# Recognition of a bacterial RNA 2',3'-cyclic phosphodiesterase by a nanobody

Target, a bacterial RNA 2',3'-cyclic phosphodiesterase: MRPLKEVRLFFALWPDQDVRNQVFENLKRVNLDLDQCRLVAASNIHLTLHFIGNTSIAEMKCMDVQARLVNADPFKLTLDYSGYFKKPKVLWFGCQAAPQQLFKLQRSLGQRIAQCAYEPESRPYSPHLTVARKVNRAPESTPFDPVHWAVNRFVLVESISISGEVRYEVVNSFPLPGD

Starting nanobody, numbered sequentially along the chain: QVQLVESGGGLVQAGDSLRLSCAASGRTFSDYSMGWFRQALGKEREFVAVIISPLNITYYTDSVKGRFTISRDNAKNTVYLQMNSLKPEDTAVYYCARPRNVNLRGRRSPENVNYWGQGTQVTVSS

Computed backbone of the complex, before any changes:
Amino acid sequence: MRPLKEVRLFFALWPDQDVRNQVFENLKRVNLDLDQCRLVAASNIHLTLHFIGNTSIAEMKCMDVQARLVNADPFKLTLDYSGYFKKPKVLWFGCQAAPQQLFKLQRSLGQRIAQCAYEPESRPYSPHLTVARKVNRAPESTPFDPVHWAVNRFVLVESISISGEVRYEVVNSFPLPGD
Amino acid sequence: QVQLVESGGGLVQAGDSLRLSCAASGRTFSDYSMGWFRQALGKEREFVAVIISPLNITYYTDSVKGRFTISRDNAKNTVYLQMNSLKPEDTAVYYCARPRNVNLRGRRSPENVNYWGQGTQVTVSS
């Protein structure tokens, strides 16, 4: 169910089932204290490009038009790092050395959607895929099997609150053109 | 709205096995943890077992470890409780539950359950 006047949006890379399965296999190896954390639902796993927040349907249409004009090549993303942000208390997976193509995509998308009354963040982009929240203590380091992710598209996602929980719905998909 | 419908209860003898089923309505069943609680006559509803989404990690109350197994079939939107080596102390109404997405400690508390089934009676005679 969508709000009548506002939508809550973000742009992201959206894993397919194979990538999700590999993420979860790595998560099983993390010795999480389940009394002290909350796992992210399978259908909510993603890697954010831009957080938009609450906006109008008219701005969503603007962003859709602008996102379709992004011209970036497909690339490979390798998740090979398990990290923890103490302040927000989140466990995340990411890259020790993220590919330059990811940063180029994120920057190009930001420039496009800035035409839609979106103000890109000035902070450096820190790509990460959140897998657990309310993680009160950093988990012990465990072996990480690299997750190879062929990035051929990005998505616009609506964040919907249902019964006090968050569900993500892909609103539109934007293929990256091949060679 | 989510509906949970239990089945498989009945009267059995000590040492017997039963398998309870819980059919869930609604979308995205695989995203949700599912659990079983039970309530014996004159007692508070108590945690029995939970299967945690998305990793399908299972956790049990101490009195049923090694005897009960929770499992799920996401294609059928169904969660199961296999109850082996039943004892008279297992006699209770068994409730299927969908807890809120909270930590494991909270999922063992009835007050954090979003949806309950109507319950199915299990009676174990000595």
């Amino acid at each position: 169910m969508r709000p009548l006047k506002e939508v809550r949006l973000f742009f992201a890379l959206w894993p397919d089932q194979d990538v999700r399965n590999q993420v979860f296999e790595n998560l099983k190896r993390v010795n999480l204290d389940l009394d002290q954390c909350r796992l992210v639902a399978a259908s909510n796993i993603h890697l954010t490009l831009h957080f938009i927040g609450n906006t109008s349907i008219a701005e969503m249409k603007c962003m859709d038009v602008q996102a379709r004009l992004v011209n970036a090549d497909p690339f490979k993303l390798t998740l090979d790092y398990s990290g923890y942000f103490k302040k927000p208390k989140v466990l995340w997976f990411g890259c020790q050395a993220a590919p330059q193509q990811l940063f180029k995509l994120q920057r190009s998308l930001g420039q496009r959607i800035a035409q839609c009354a979106y103000e890109p963040e000035s902070r450096p982009y820190s790509p990460h895929l959140t897998v657990a929240r309310k993680v009160n203590r950093a988990p012990e380091s465990t072996p990480f099997d690299p997750v190879h992710w062929a990035v051929n598209r990005f998505v616009l996602v609506e964040s919907i609150s249902i019964s006090g929980e968050v569900r993500y719905e892909v609103v539109n998909s934007f293929p990256l053109p091949g060679d | 709205q989510v509906q949970l419908v239990e089945s498989g209860g009945g009267l059995v003898q000590a040492g017997d096995s039963l398998r309870l089923s819980c059919a869930a309505s609604g979308r995205t069943f695989s995203d949700y943890s599912m659990g079983w609680f039970r309530q014996a006559l004159g007692k508070e509803r108590e945690f029995v077992a939970v299967i945690i989404s998305p990793l399908n990690i299972t956790y049990y109350t101490d009195s049923v470890k090694g005897r009960f197994t929770i499992s799920r079939d996401n294609a059928k939107n169904t969660v199961y409780l296999q109850m082996n080596s039943l004892k008279p102390e297992d006699t209770a109404v068994y409730y299927c539950a969908r807890p809120r997405n909270v930590n494991l400690r909270g999922r063992r508390s009835p007050e954090n359950v979003n949806y309950w089934g109507q319950g199915t009676q299990v009676t174990v005679s000595s």

All structures and binding outcomes described here were predicted by computation, and none was measured in an assay.

## 1. Asn103Tyr

The Asn103Tyr mutation, in the binder's CDR3 loop, improved predicted binding relative to the starting design. Asparagine had rested against target Asp35 and Gln36 and hydrogen-bonded to the Asp35 backbone. Tyrosine extended the packing to target Cys37, Arg38 and Lys134, and bonded instead to Asn136 and the Lys134 backbone. The reach of the phenol ring apparently outweighed losses elsewhere: binder Asn101 stopped packing against target Arg38, and binder Arg108 lost its salt bridge to target Asp35. This variant became the incumbent, the design on which further mutations were made.

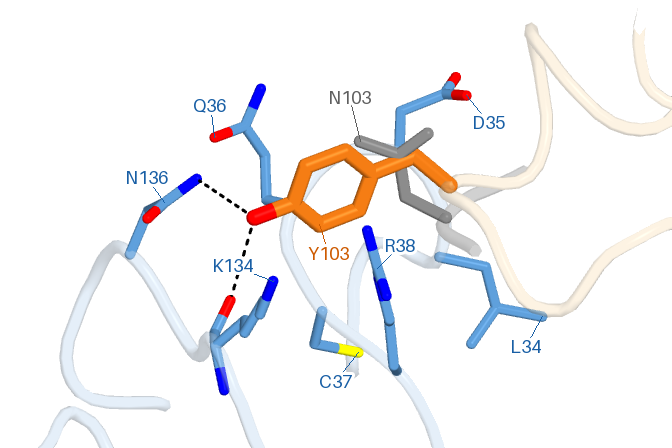
Asn103Tyr, with the old side chain in gray, the new one in orange, and target Leu34 to Arg38, Lys134 and Asn136 in blue. In every panel, a dashed line is a polar contact in that particular model; the description keeps to bonds found in a majority of the models.

## 2. Pro99Val

With Pro99Val, predicted binding fell far below that of the incumbent. This CDR3 proline had made no lasting contact with the target, yet the variant could not be placed reliably in a complex. Proline restricts the backbone, so it may have helped to shape the loop.

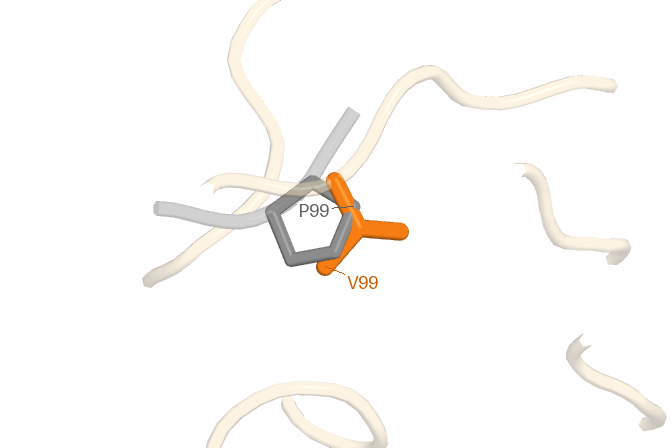
Pro99Val, with no target residue near enough to be drawn.

## 3. Leu55Phe

After Leu55Phe, the binder was predicted to hold the target much more loosely than the incumbent did. Leu55, in CDR2, had nestled among target Phe24, Leu27, Lys28 and Leu39, and with phenylalanine no dependable binding geometry emerged. Both side chains are hydrophobic, which suggested that this largely nonpolar patch also selected for shape.

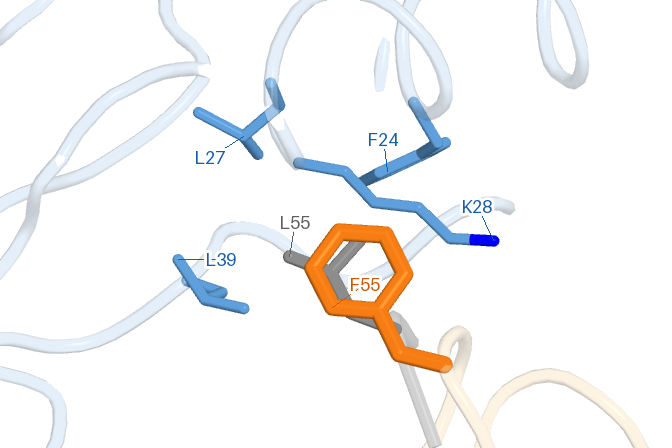
Leu55Phe beside target Phe24, Leu27, Lys28 and Leu39.

## 4. Ser53Val

Taken alone, Ser53Val was expected to leave binding far weaker than the incumbent's. The CDR2 serine had only grazed target Leu39, and the variant had no well-defined bound arrangement. So light a contact did not explain the loss, although a branched side chain without a hydroxyl may have disturbed the turn carrying binder Pro54 and Leu55.

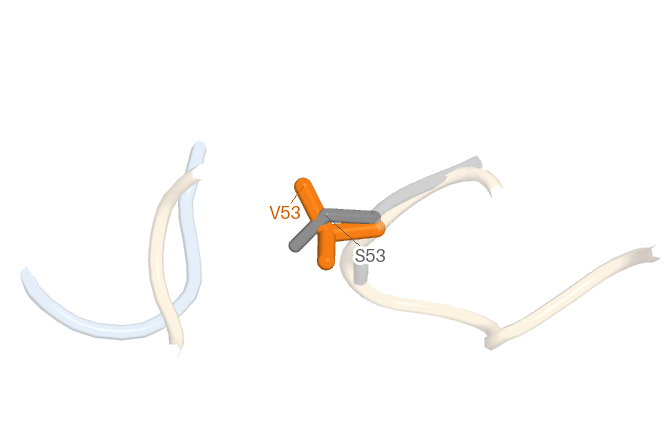
Ser53Val, with no target residue within drawing distance.

## 5. Asn101Ser

For Asn101Ser, the prediction was greatly weakened binding relative to the incumbent. Asn101, in CDR3, had hydrogen-bonded through its backbone to target Arg38. Serine could in principle have done the same, but the variant's position on the target was uncertain. The longer amide side chain perhaps helped to hold that backbone in place.

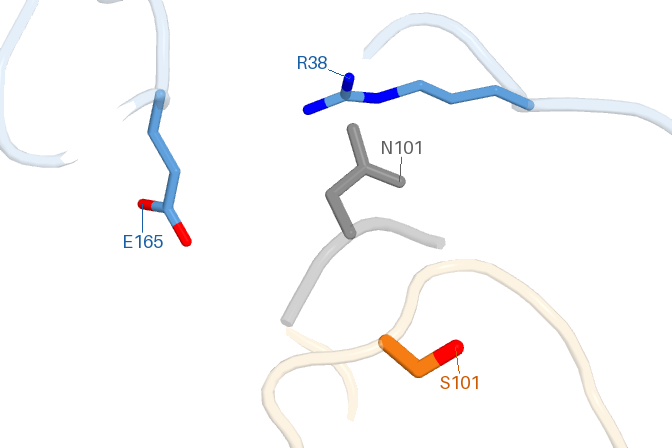
Asn101Ser with target Arg38 and Glu165.

## 6. Leu104Phe

Computed binding dropped steeply with Leu104Phe. In the incumbent, this CDR3 leucine had lain against target Leu34, their backbones joined by a hydrogen bond. The variant yielded no trustworthy complex. A rigid aromatic ring may have been hard to accommodate where the chains approached so closely.

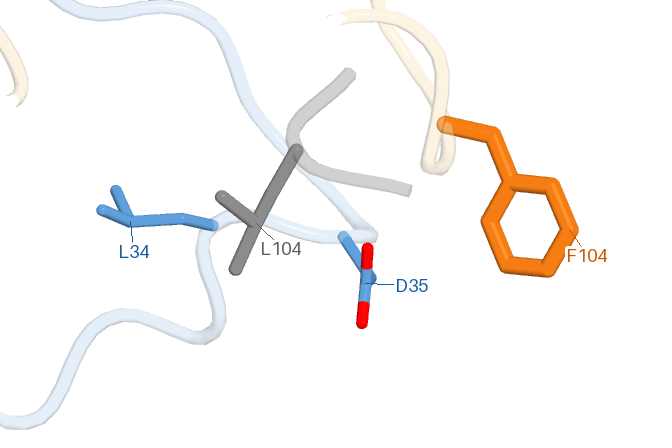
Leu104Phe, superimposed on the earlier design's pose, with target Leu34 and Asp35.

## 7. Arg108Pro

After Arg108Pro, the modelled hold on the target was far looser than the incumbent's. Arg108, in CDR3, had no persistent target partner at this stage, so no lost contact accounted for the lack of a credible complex. Proline removes a backbone hydrogen-bond donor and limits rotation, either of which could have distorted the loop.

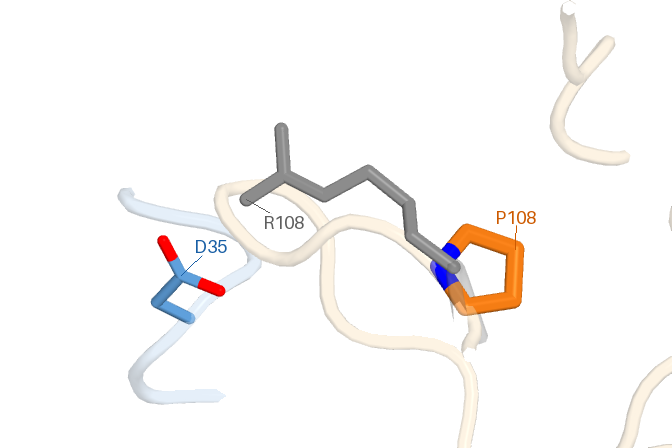
Arg108Pro, overlaid on the earlier design's pose, with target Asp35.

## 8. Leu55Met

On its own, Leu55Met was predicted to bind much less tightly than the incumbent. Leucine's fit against target Phe24, Leu27, Lys28 and Leu39 gave way to an uncertain placement of the whole binder. Methionine is nonpolar and similar in volume, so the result pointed to a preference for leucine's branched, less flexible shape.

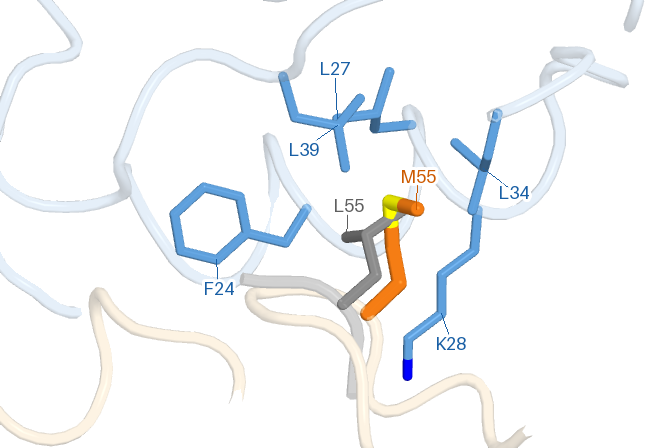
Leu55Met among target Phe24, Leu27, Lys28, Leu34 and Leu39.

## 9. Arg107Met

The Arg107Met mutation improved computed binding relative to the incumbent. Neither residue at this CDR3 position made sustained contact with the target, but binder Ile57 gained packing against target Leu34. The benefit therefore seemed indirect, perhaps arising from the removal of a charge from an arginine-rich loop. The new incumbent carried Asn103Tyr + Arg107Met.

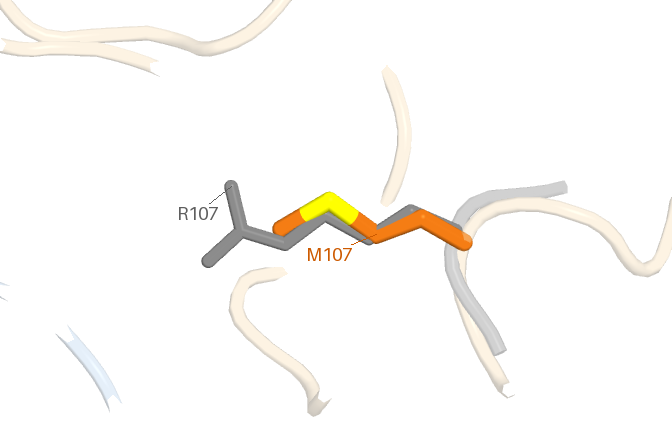
Arg107Met, with no target residue close enough to appear.

## 10. Pro54Val

With Pro54Val, predicted binding went down sharply. The CDR2 proline had sat against target Phe24 and Leu39, whereas valine touched Phe24 and Ala42. Packing was also lost between binder Leu55 and target Phe24, binder Ile57 and target Leu34, and binder Leu104 and target Asp35.

Binder Asn101 gained a hydrogen bond to the target Leu39 backbone, and binder Arg105 gained packing and a salt bridge with target Asp35, but these did not compensate. The proline ring probably both supplied nonpolar surface and positioned its neighbours.

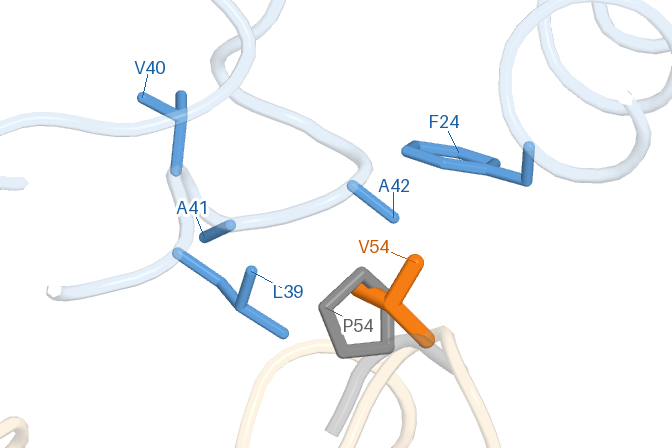
Pro54Val with target Phe24 and Leu39 to Ala42.

## 11. Leu55Lys

After Leu55Lys, the binder was expected to grip the target far more weakly than the incumbent did. No reliable bound structure was obtained. In leucine's place, lysine would have brought a positive charge against the nonpolar target residues Phe24, Leu27 and Leu39, and near the like charge of target Lys28.

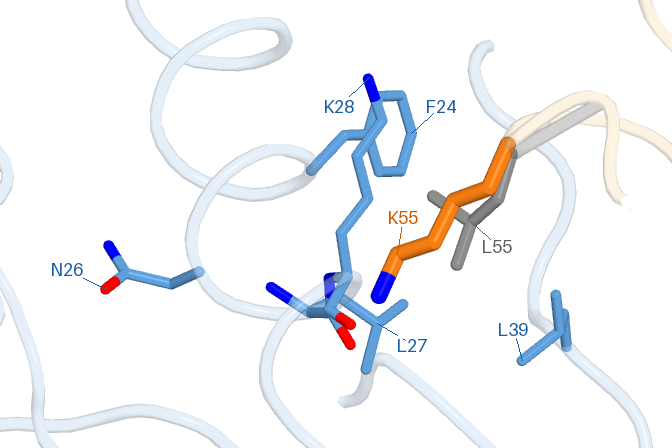
Leu55Lys, laid over the earlier design's pose, with target Phe24, Asn26, Leu27, Lys28 and Leu39.

## 12. Leu55Asp

Taken alone, the Leu55Asp variant was computed to bind much less tightly than the incumbent. It too lacked a settled position on the target. Aspartate might have paired with target Lys28, but a short, strongly hydrated side chain was probably a poor substitute for leucine against target Phe24, Leu27 and Leu39.

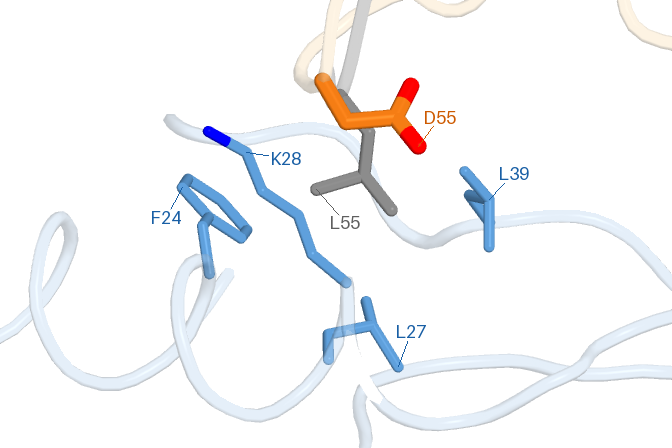
Leu55Asp, superimposed on the earlier design's pose, with target Phe24, Leu27, Lys28 and Leu39.

## 13. Leu104Ser

For Leu104Ser, modelled binding was greatly weakened relative to the incumbent. Serine kept the backbone hydrogen bond and packing with target Leu34 but no longer lay against target Asp35, which binder Arg105 now touched. Binder Tyr59 lost its packing with target Leu34, and binder Tyr103 its bond to the target Lys134 backbone. Backbone pairing seemed insufficient without leucine's nonpolar bulk to support the surrounding contacts.

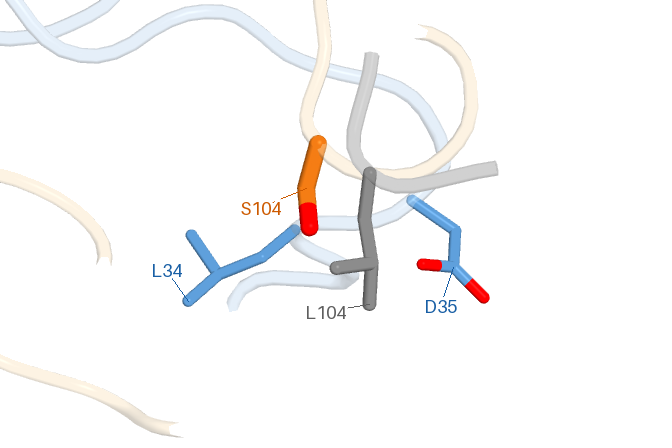
Leu104Ser beside target Leu34 and Asp35.

## 14. Tyr103Gly

Predicted binding went up with Tyr103Gly. The tyrosine's broad packing and its hydrogen bonds to target Lys134 and Asn136 disappeared, and glycine merely brushed the target loop from Leu34 to Arg38. However, binder Asn101 gained a hydrogen bond to the target Leu39 backbone, and binder Leu104 and Arg105 paired backbone to backbone with target Asp35. For Arg105, this replaced an earlier bond to the same residue. Packing lapsed between binder Ile52 and target Leu34, and between binder Leu104 and target Asp35.

Glycine's small size and flexibility may have let CDR3 align better with the target's main chain. Tyrosine and glycine thus appeared to surpass asparagine by different routes. The incumbent now carried Asn103Gly + Arg107Met relative to the start.

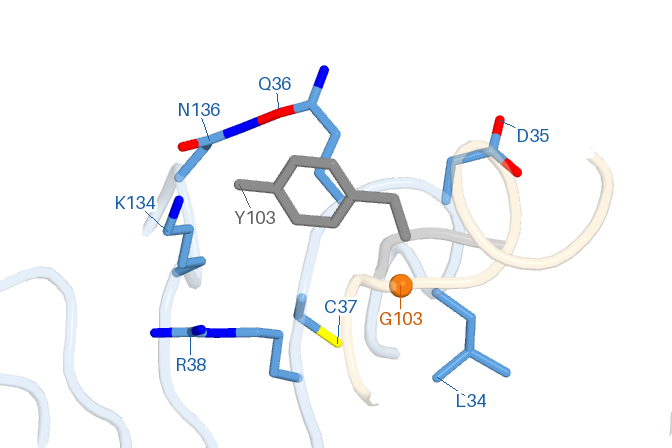
Tyr103Gly with target Leu34 to Arg38, Lys134 and Asn136.

## 15. Leu55Phe

After Leu55Phe was made in this newer background, the predicted hold was far looser than the incumbent's. This time the ring was placed against the same target residues as leucine: Phe24, Leu27, Lys28 and Leu39. Binder Ile57 lost its packing with target Leu34, while binder Tyr115 gained a hydrogen bond to target Ser163. The larger side chain may have shifted the binder, keeping the same neighbours but fitting them less well.

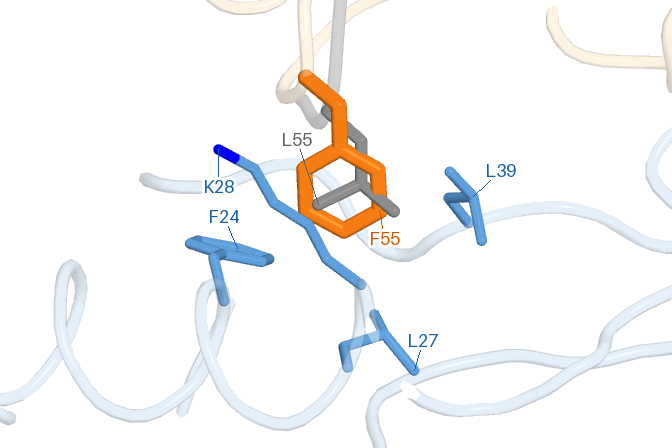
Leu55Phe among target Phe24, Leu27, Lys28 and Leu39.

## 16. Arg98Asp

By itself, Arg98Asp was expected to give weaker binding than the incumbent. The arginine, at the base of CDR3, had made glancing contact with target Glu165, and aspartate had no regular target partner. Reversing the charge may have removed a loose attraction to that glutamate or unsettled the loop.

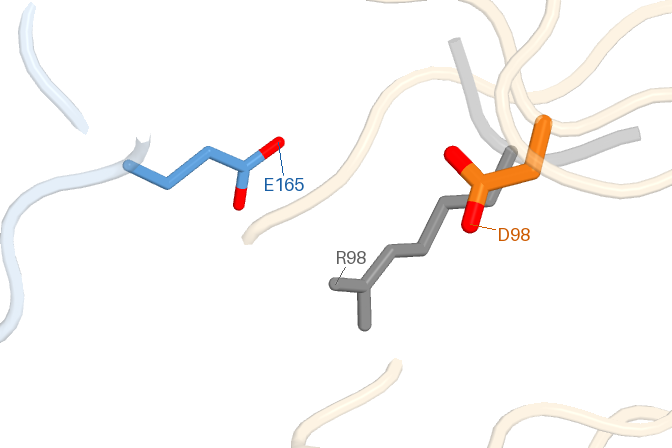
Arg98Asp with target Glu165.

## 17. Val102Gln

The Val102Gln mutation weakened predicted binding relative to the incumbent. The CDR3 valine had skimmed target Asp35, Gln36 and Arg38, and glutamine touched Cys37 and Arg38 just as lightly. Next to it, binder Asn101 lost its hydrogen bond to the target Leu39 backbone, suggesting that the branched valine had helped to orient this stretch of the loop.

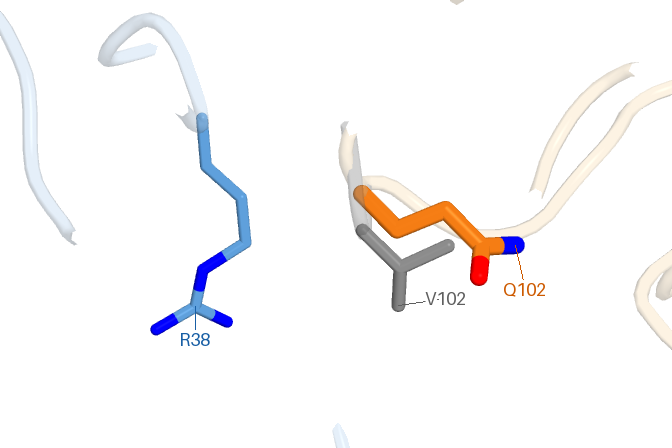
Val102Gln beside target Arg38.

## 18. Arg100Lys

With Arg100Lys, computed binding stayed about level with the incumbent's. The CDR3 arginine's faint contact with target Glu165 disappeared, as did the salt bridge between binder Arg108 and target Asp35. Lysine preserved the positive charge, and neither lost contact appeared decisive. The mutation was not carried forward.

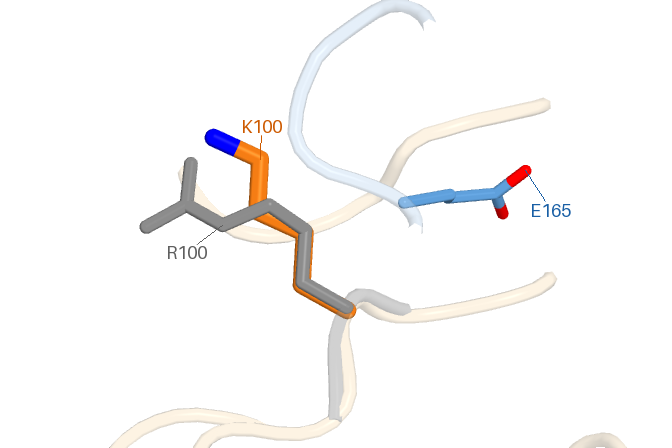
Arg100Lys with target Glu165.

## The resulting design and the target's preferences

The best design overall was Asn103Gly + Arg107Met. It was predicted to bind far better than the starting nanobody, and its interface was modelled with confidence.

Final sequence: QVQLVESGGGLVQAGDSLRLSCAASGRTFSDYSMGWFRQALGKEREFVAVIISPLNITYYTDSVKGRFTISRDNAKNTVYLQMNSLKPEDTAVYYCARPRNVGLRGMRSPENVNYWGQGTQVTVSS

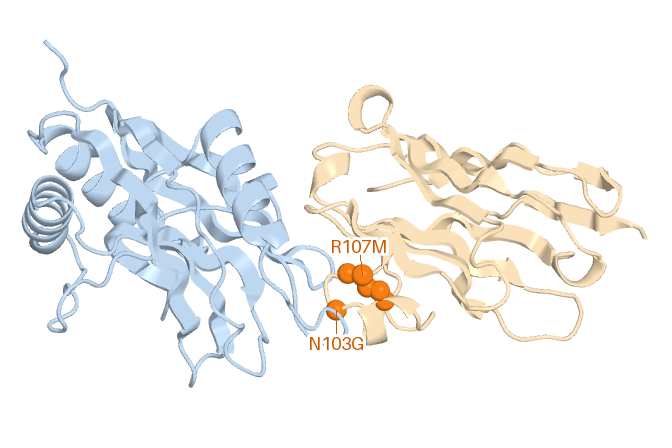
The whole final complex, with the target in pale blue, the binder in pale orange and the Asn103Gly + Arg107Met changes as orange spheres.

The predictions favored a closely fitted nonpolar surface on CDR2. Binder Pro54 and Leu55 shared target Phe24 and Leu39, Leu55 also reached target Leu27 and Lys28, and binder Ile57 and Tyr59 covered target Leu34. Position 55 called for leucine, since aromatic, flexible and charged replacements all fared much worse. In CDR1, Asp31 lay against target Ala41 and hydrogen-bonded to target Ser43, although no mutation tested its importance.

In CDR3, the predictions favored hydrogen bonds to the target's backbone, from binder Asn101 to target Leu39, from binder Leu104 to target Leu34 and Asp35, and from binder Arg105 to target Asp35. Glycine at 103 appeared to serve this arrangement best, with asparagine preferred to serine at 101 and leucine to both phenylalanine and serine at 104. Methionine was preferred to arginine at 107, while the salt bridge from binder Arg108 to target Asp35 seemed dispensable.

Beyond these contacts, the predictions argued against valine in place of binder Ser53, Pro54 or Pro99, proline at 108, glutamine at 102 and a negative charge at 98. Several of these positions had little or no contact with the target, which suggested that preserving the shape of the loops was part of matching its surface.